Side-chain substitutions in a nanobody against a STAS/SEC14 domain-containing protein

The target was a STAS/SEC14 domain-containing protein from Cytophagales.

Target sequence: MATQELLSQPHLLISYDYENEWLYADWIGDQDLQSVQEGCEQLLEFLKAERCQKVLNDNSRVTSMWSDAAEWGGKVWFPAMAEGGLKYFAWVYSPNHYSRLSTDLMLGYTTSPIVATFDDIGTASAWLRQM

Starting nanobody, numbered sequentially rather than by an antibody scheme: EVQLVESGGGVVQPGGSLRLSCAASGFTFSNLLMYWYRQAAGIERELIASISWEGYGAYVDSVKGRFTISRDNSENTMYLQMNSLRAEDTGLYYCAATPRVGGVILYQKYWGQGTLVTVSS

Co-folded model of the target and the binder:
Amino acid sequence: MATQELLSQPHLLISYDYENEWLYADWIGDQDLQSVQEGCEQLLEFLKAERCQKVLNDNSRVTSMWSDAAEWGGKVWFPAMAEGGLKYFAWVYSPNHYSRLSTDLMLGYTTSPIVATFDDIGTASAWLRQM
Amino acid sequence: EVQLVESGGGVVQPGGSLRLSCAASGFTFSNLLMYWYRQAAGIERELIASISWEGYGAYVDSVKGRFTISRDNSENTMYLQMNSLRAEDTGLYYCAATPRVGGVILYQKYWGQGTLVTVSS
């Protein structure tokens, strides 16, 4: 089995890809401050447990604005992820306009780790593989 | 390399307005994700607003309803309209940009040199 499911919740699926050695986070539906913080904290714990340096973060199914979490994500969570060993974060944008703005706002707060954004998972995966 | 030059800062009284400009060169302007930041004395530089390459803006809570970010792709310029200014809005205002290349945003933000806004009575 090339992947292992680590978390399965209505709003977030997290799996580990053994071939590529990255965590895959698949966010689903409406998100808000609480759901983002809970999911991000779980992703941090799996990052540490797997000793993983790469995350593929997929927002392609996110349907809401979650900008209330942007400052916390950029100033608290991303530094914690970087300290936990994260080096490369590939972020697939939501097609939802307000979710895209939430991503952009969070990136405005972010200084680490290396983050690249993409419109589709194929280009995100290809980039992350090369890192 | 992206080059950014801010202008439009000055001294205003509380309740006043200013419009800041950020002229960009060295990259296709319509492919820039752009930001405004400010830095008050003794405080770290803080994000104020972002604007997508499509022209949609997002704001931090402290400026929502008072500030409007916009862009004019024909003039390669981003703007920040600041209304209802308060003493706590005093600081150096910086623009920043992150270019998009082939569907991948490069990791480095490019910064202007800043323009000073002073709100005092």
């Amino acid at each position: 089995m090339a992947t292992q499911e680590l978390l399965s919740q209505p709003h977030l699926l997290i799996s580990y890809d053994y071939e590529n050695e990255w965590l895959y986070a698949d966010w689903i539906g409406d998100q808000d401050l609480q759901s983002v913080q809970e999911g991000c904290e779980q992703l941090l714990e799996f990052l540490k447990a797997e000793r993983c340096q790469k995350v593929l973060n997929d927002n392609s199914r996110v349907t809401s604005m979650w900008s209330d979490a942007a400052e916390w994500g950029g100033k608290v969570w991303f530094p914690a992820m970087a300290e936990g060993g994260l080096k490369y974060f590939a972020w697939v944008y939501s097609p939802n306009h307000y979710s895209r703005l939430s991503t952009d706002l969070m990136l405005g707060y972010t200084t680490s780790p290396i983050v690249a954004t993409f419109d589709d998972i194929g280009t995100a995966s290809a980039w992350l593989r090369q890192m | 390399e992206v080059q950014l030059v801010e202008s439009g800062g000055g001294v205003v009284q509380p309740g006043g307005s200013l419009r800041l400009s950020c002229a960009a060169s060295g990259f296709t302007f319509s492919n820039l994700l752009m930001y405004w930041y400010r830095q008050a004395a003794g405080i770290e530089r803080e994000l104020i607003a972002s604007i997508s390459w499509e022209g949609y803006g997002a704001y931090v809570d402290s400026v929502k309803g008072r500030f409007t970010i916009s862009r004019d792709n024909s003039e390669n310029t981003m703007y920040l309209q600041m209304n209802s200014l308060r003493a706590e809005d005093t600081g150096l205002y910086y623009c920043a940009a992150t270019p998009r290349v082939g569907g991948v945003i490069l990791y480095q933000k490019y910064w202007g040199q800043g323009t000073l806004v002073t709100v005092s009575s």

All structures and binding outcomes here were predictions, with no experimental measurements behind them.

The first design changed binder tyrosine 56 to threonine and valine 104 to tyrosine, and its predicted binding was judged far worse than that of the starting nanobody. In CDR2, Thr56 kept the packing against target His97 and Leu101 and added a hydrogen bond to the histidine. In CDR3, Tyr104 lay against target Phe118, as valine had. These contacts did not explain the loss, and the starting sequence remained the current lead.

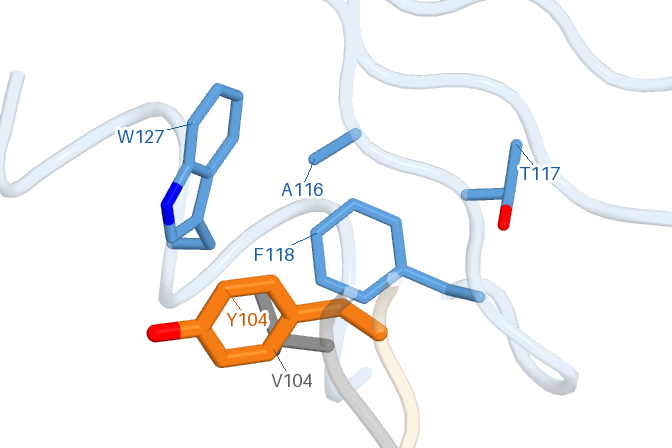
Valine 104 to tyrosine, with the old side chain gray, the new one orange, and target Ala116, Thr117, Phe118 and Trp127 blue. Dashes in these pictures mark polar contacts in a single prediction; the text follows the consensus of the predictions, so the two can differ.

Changing tyrosine 35 to phenylalanine and arginine 100 to glycine on the binder sent predicted binding sharply down. Tyr35, in CDR1, had rested on target Gly108 and hydrogen-bonded to the backbone of target Asp104, while Arg100, in CDR3, had formed a salt bridge with target Asp119. Neither new side chain could supply those polar interactions, and the complex could not be modelled reliably. Either loss might have been responsible.

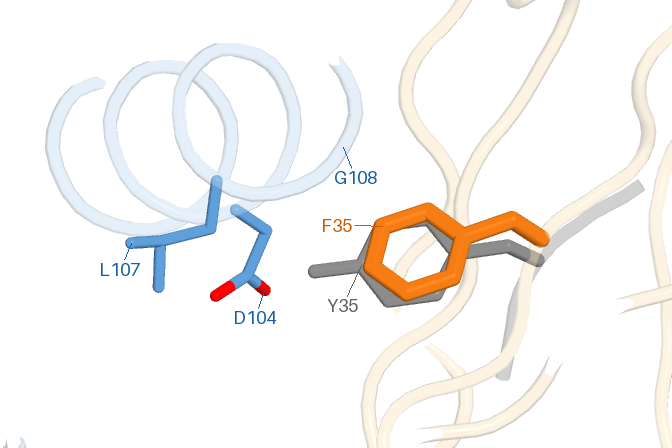
Tyrosine 35 to phenylalanine, beside target Asp104, Leu107 and Gly108.

The substitution of tyrosine 107 to histidine improved predicted affinity for the target. This CDR3 tyrosine had only grazed target Val115. Histidine packed against target Leu107 and Val115, hydrogen-bonded to the backbone of the former, and paired its own backbone with that of the latter. The smaller ring probably let the loop settle against the target strand. This design became the current lead.

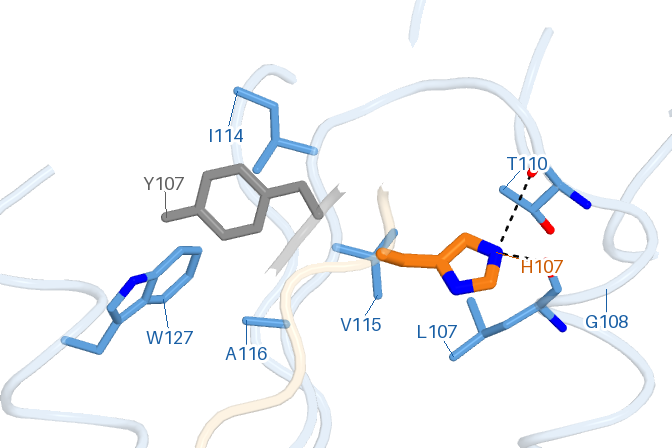
Tyrosine 107 to histidine, among target residues including Leu107, Val115 and Ala116.

Calculations indicated that changing leucine 33 to aspartate strongly disfavored complex formation. Leu33, in CDR1, had packed against target Asp104, and the variant had no dependable binding orientation. Placing one carboxylate beside another probably caused repulsion, besides removing a nonpolar contact.

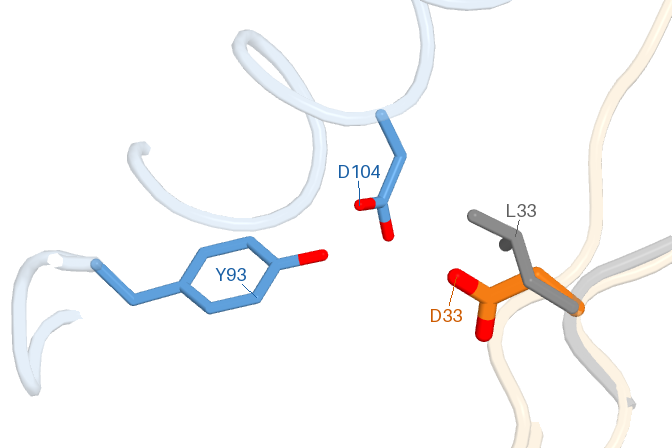
Leucine 33 to aspartate, laid onto the earlier design's pose near target Tyr93 and Asp104.

Following the substitution of serine 52 to phenylalanine, the target was expected to be bound far worse than by the current lead. The CDR2 serine had lightly touched target Asp104. No convincing complex emerged with phenylalanine, which suggested that a large nonpolar ring fitted poorly beside this charged part of the helix.

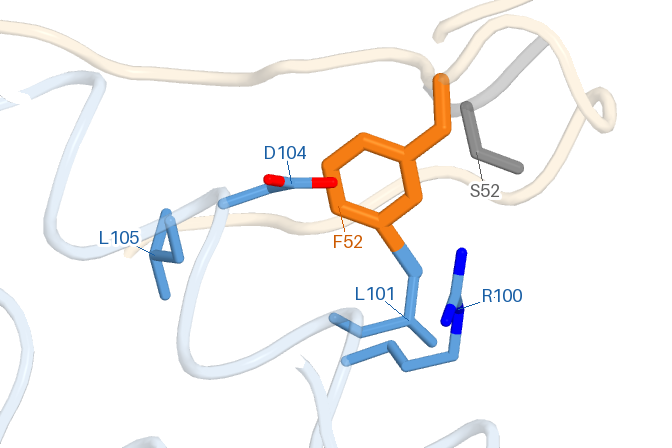
Serine 52 to phenylalanine, with target Arg100, Leu101, Asp104 and Leu105.

A design combining valine 104 to threonine with isoleucine 105 to methionine was judged better in predicted binding than the current lead. Thr104 still packed against target Phe118, and Met105 retained the main-chain hydrogen bond to target Thr117. The unchanged contacts gave no reason for the gain and singled out neither substitution. Both were carried forward.

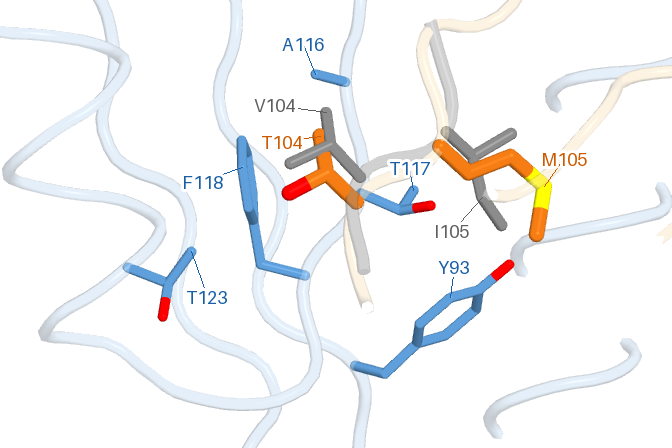
Valine 104 to threonine and isoleucine 105 to methionine, near target Tyr93, Thr117 and Phe118.

With tyrosine 35 changed to arginine and glutamate 54 to glutamine, computed binding fell far below that of the current lead. Tyr35 had hydrogen-bonded to the backbone at target Asp104 and Gly108, whereas Glu54, in CDR2, had only brushed target His97 and Arg100. The variant could not be placed with confidence. Losing the closely engaged tyrosine seemed the likelier cause, although the pairing left this unproven.

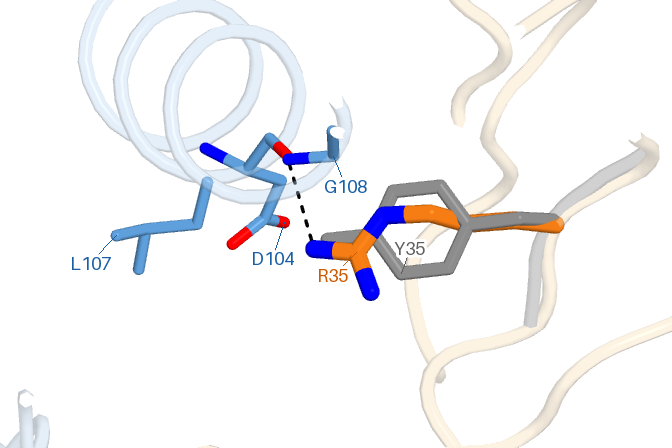
Tyrosine 35 to arginine, beside target Asp104, Leu107 and Gly108.

Changing threonine 104 to glutamine left predicted affinity about as it was. Both side chains lay against target Phe118, so this contact apparently tolerated a longer, neutral polar residue without a branched beta carbon. The current lead kept threonine.

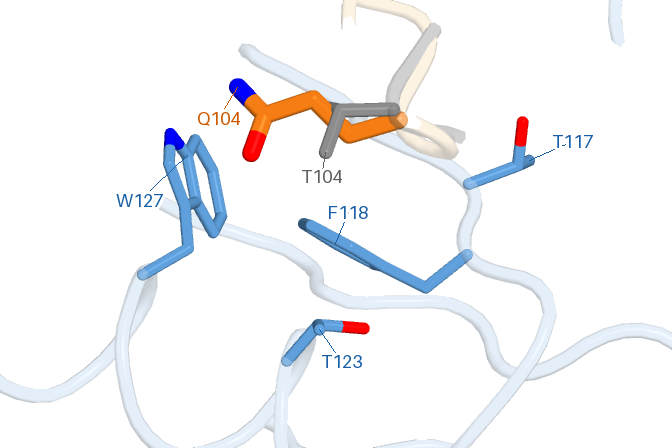
Threonine 104 to glutamine, with target Thr117, Phe118, Thr123 and Trp127.

Calculations indicated that histidine 107 to tryptophan, together with lysine 109 to histidine, disfavored complex formation. Trp107 preserved the packing against target Leu107, Val115 and Thr117 and the backbone pairing, but exchanged a hydrogen bond to Thr117 for one to the Leu107 backbone. Binder Lys109, also in CDR3, had bonded to that same backbone and leaned on target Gly108, whereas His109 made no lasting contact. Histidine may have lacked the necessary reach, though the tryptophan could also have contributed.

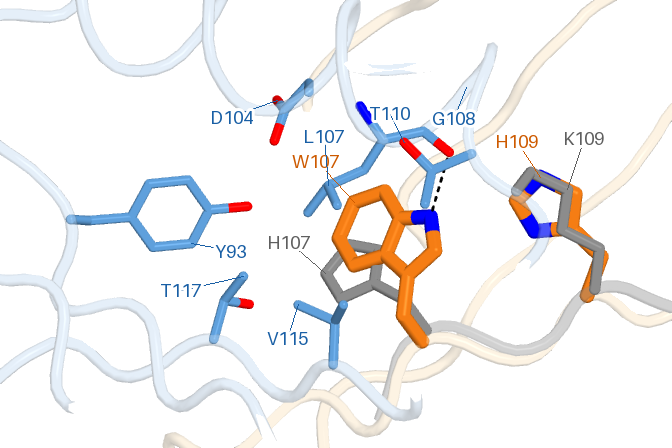
Histidine 107 to tryptophan and lysine 109 to histidine, near target Leu107, Gly108, Val115 and Thr117.

After serine 52 was changed to histidine and glycine 103 to tyrosine, the target was expected to be bound less well than by the current lead. His52 made only glancing contact with target Arg100 and Asp104. In CDR3, Gly103 had skimmed target Thr117, Phe118 and Asp119, while tyrosine packed against target Thr123 instead. Added bulk at position 52 or lost flexibility at position 103 may have outweighed that new contact.

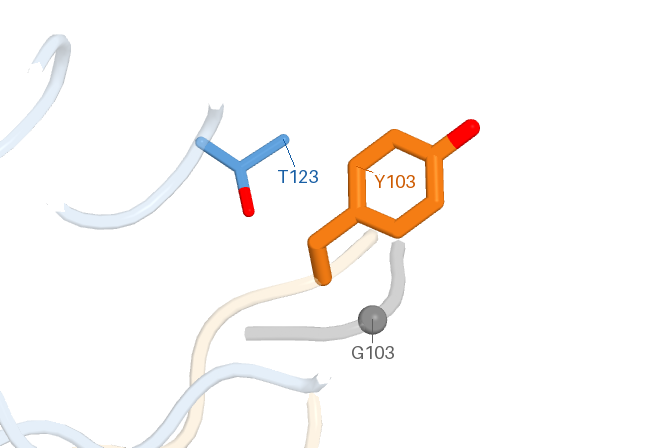
Glycine 103 to tyrosine, beside target Thr123.

The design carrying threonine 98 to valine and methionine 105 to threonine was compared with the current lead, and its predicted binding was judged better. Neither residue at CDR3 position 98 touched the target consistently, and Thr105 kept the backbone bond to target Thr117. Binder Tyr35 lost its hydrogen bond to target Gly108, and binder Lys109 lost its packing there, so the contacts did not account for the gain. Valine and threonine both suit extended backbones, and the pair may have steadied the loop. Both substitutions joined the current lead.

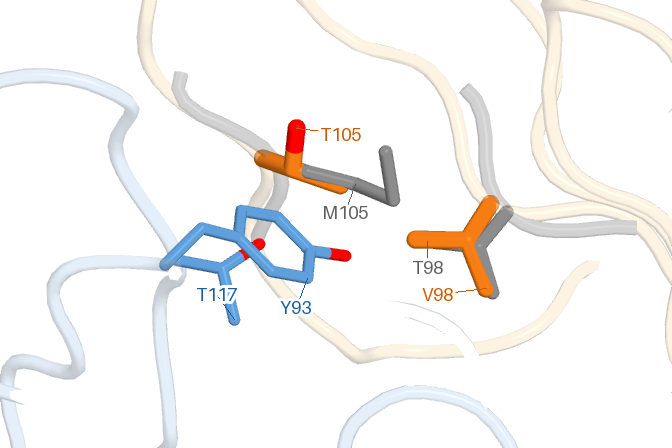
Threonine 98 to valine and methionine 105 to threonine, with target Tyr93 and Thr117.

Changing tryptophan 53 to tyrosine and threonine 104 to aspartate on the binder brought predicted binding steeply down. Trp53, in CDR2, had packed against target Tyr93, a contact the smaller ring did not maintain. The new aspartate still met target Phe118, but placed a charge against a nonpolar ring, and binder His107 lost its contact with target Ala116. Either substitution could have been costly, and a salt bridge between binder Arg100 and target Asp119 did not compensate.

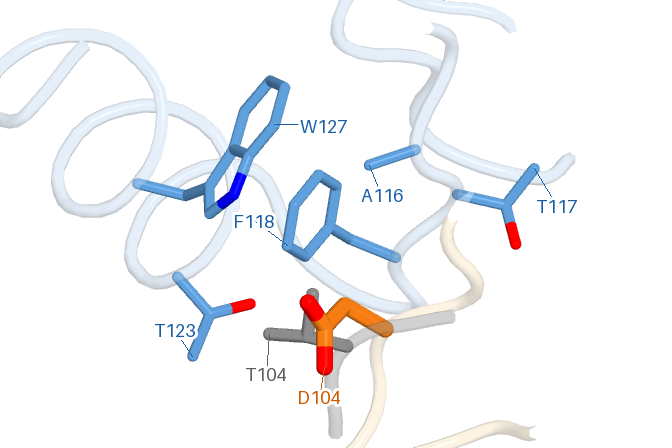
Threonine 104 to aspartate, near target Ala116, Phe118 and Trp127.

The pair leucine 33 to arginine and serine 50 to valine left modelled affinity essentially unchanged. Arg33 kept the packing against target Asp104 and added a salt bridge to it. In CDR2, Val50 packed against target Asp104 and Leu105, which serine had scarcely reached. New hydrogen bonds also formed to the target backbone, but binder Tyr35, Leu47 and His107 each lost a packing contact. Gains and losses may have cancelled, and neither substitution was retained.

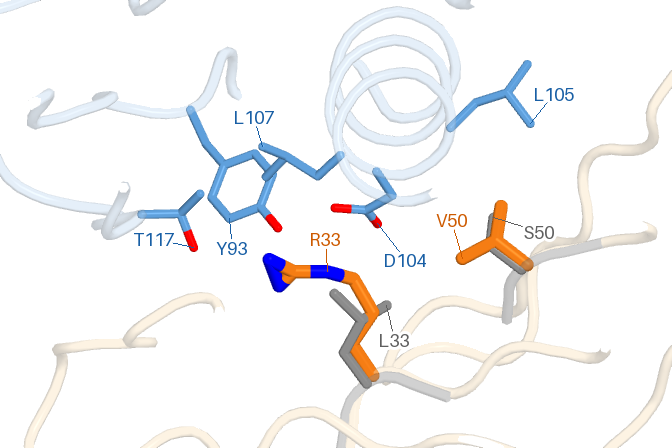
Leucine 33 to arginine and serine 50 to valine, near target Tyr93, Asp104 and Leu105.

Calculations indicated that changing lysine 109 to glycine strongly disfavored the complex. The hydrogen bond to the backbone of target Leu107 disappeared, and binder His107 lost both its packing on that leucine and its backbone pairing with target Val115. The lysine thus appeared to help hold CDR3 in register, something a flexible residue without a side chain would do poorly.

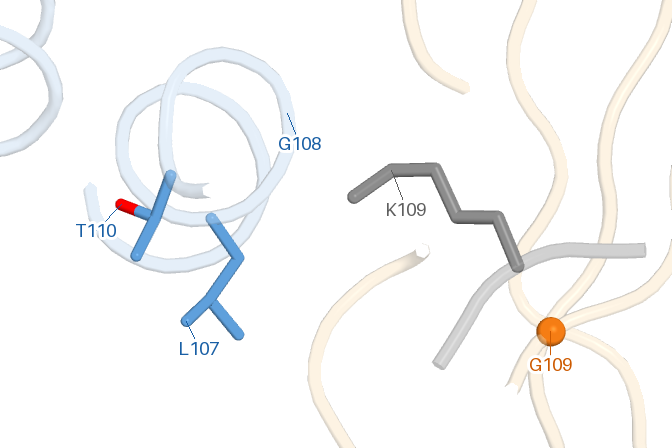
Lysine 109 to glycine, with target Leu107, Gly108 and Thr110.

Following the substitutions tyrosine 35 to glutamine and serine 50 to tyrosine, the target was expected to be bound far worse than by the current lead. Tyr35 had packed against target Asp104 and Gly108 and bonded to the Asp104 backbone, while Ser50 had lain just within reach of target Asp104 and Leu105. No trustworthy arrangement of the complex was found. Removing one ring may have left a gap, and adding the other may have crowded the helix.

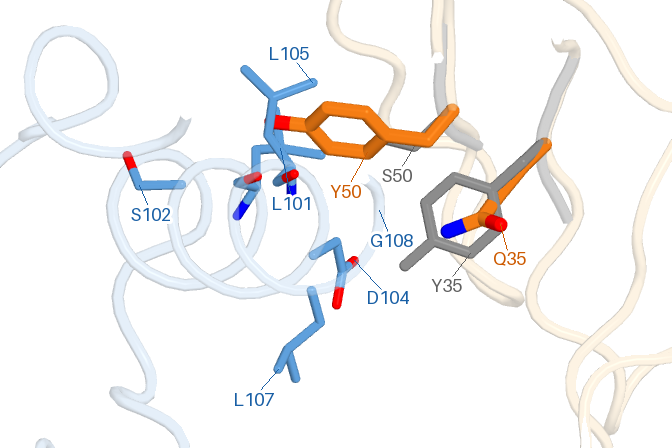
Tyrosine 35 to glutamine and serine 50 to tyrosine, laid onto the earlier design's pose near target Asp104, Leu105 and Gly108.

The best design overall differed from the start by threonine 98 to valine, valine 104 to threonine, isoleucine 105 to threonine and tyrosine 107 to histidine, all in CDR3. It was predicted to bind far better than the starting nanobody, and its interface was modelled with confidence.

Final sequence: EVQLVESGGGVVQPGGSLRLSCAASGFTFSNLLMYWYRQAAGIERELIASISWEGYGAYVDSVKGRFTISRDNSENTMYLQMNSLRAEDTGLYYCAAVPRVGGTTLHQKYWGQGTLVTVSS

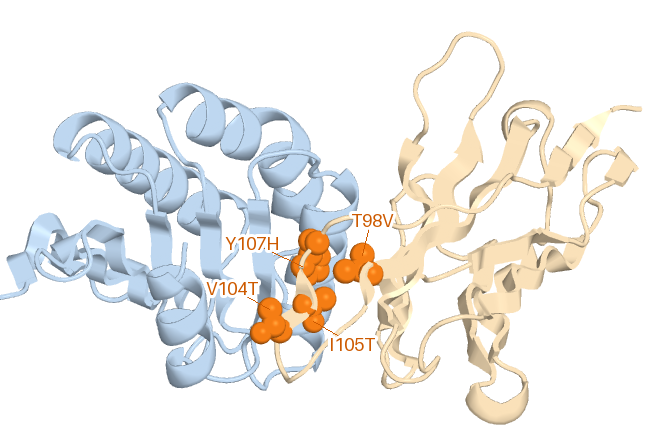
The whole final complex, with the target pale blue, the binder pale orange and the side chains that differ from the start as orange spheres.

The predictions favored a binder whose CDR3 paired with the target strand, through backbone bonds from positions 105 and 107 to target Thr117 and Val115. Histidine at 107 was the only gain isolated by a single substitution, and it appeared to be supported by binder Lys109 reaching the target Leu107 backbone. Neutral threonine or glutamine at 104 suited target Phe118, while Val98 and Thr105 were favored as a pair.

Along the target helix from His97 to Tyr109, the favored binder offered backbone-directed hydrogen bonds from Tyr35 and framework Tyr37, with packing from Leu33, framework Leu47, Tyr56 and Ala58. Its Trp53 covered target Tyr93 in a nearby loop. The predictions argued against aspartate at binder position 33, bulky rings at 52 and glycine at 109. Every design that replaced Tyr35, Trp53 or Tyr56 also fared far worse, although each carried a second substitution. An added salt bridge or hydrogen bond was not in itself a sign of better predicted binding.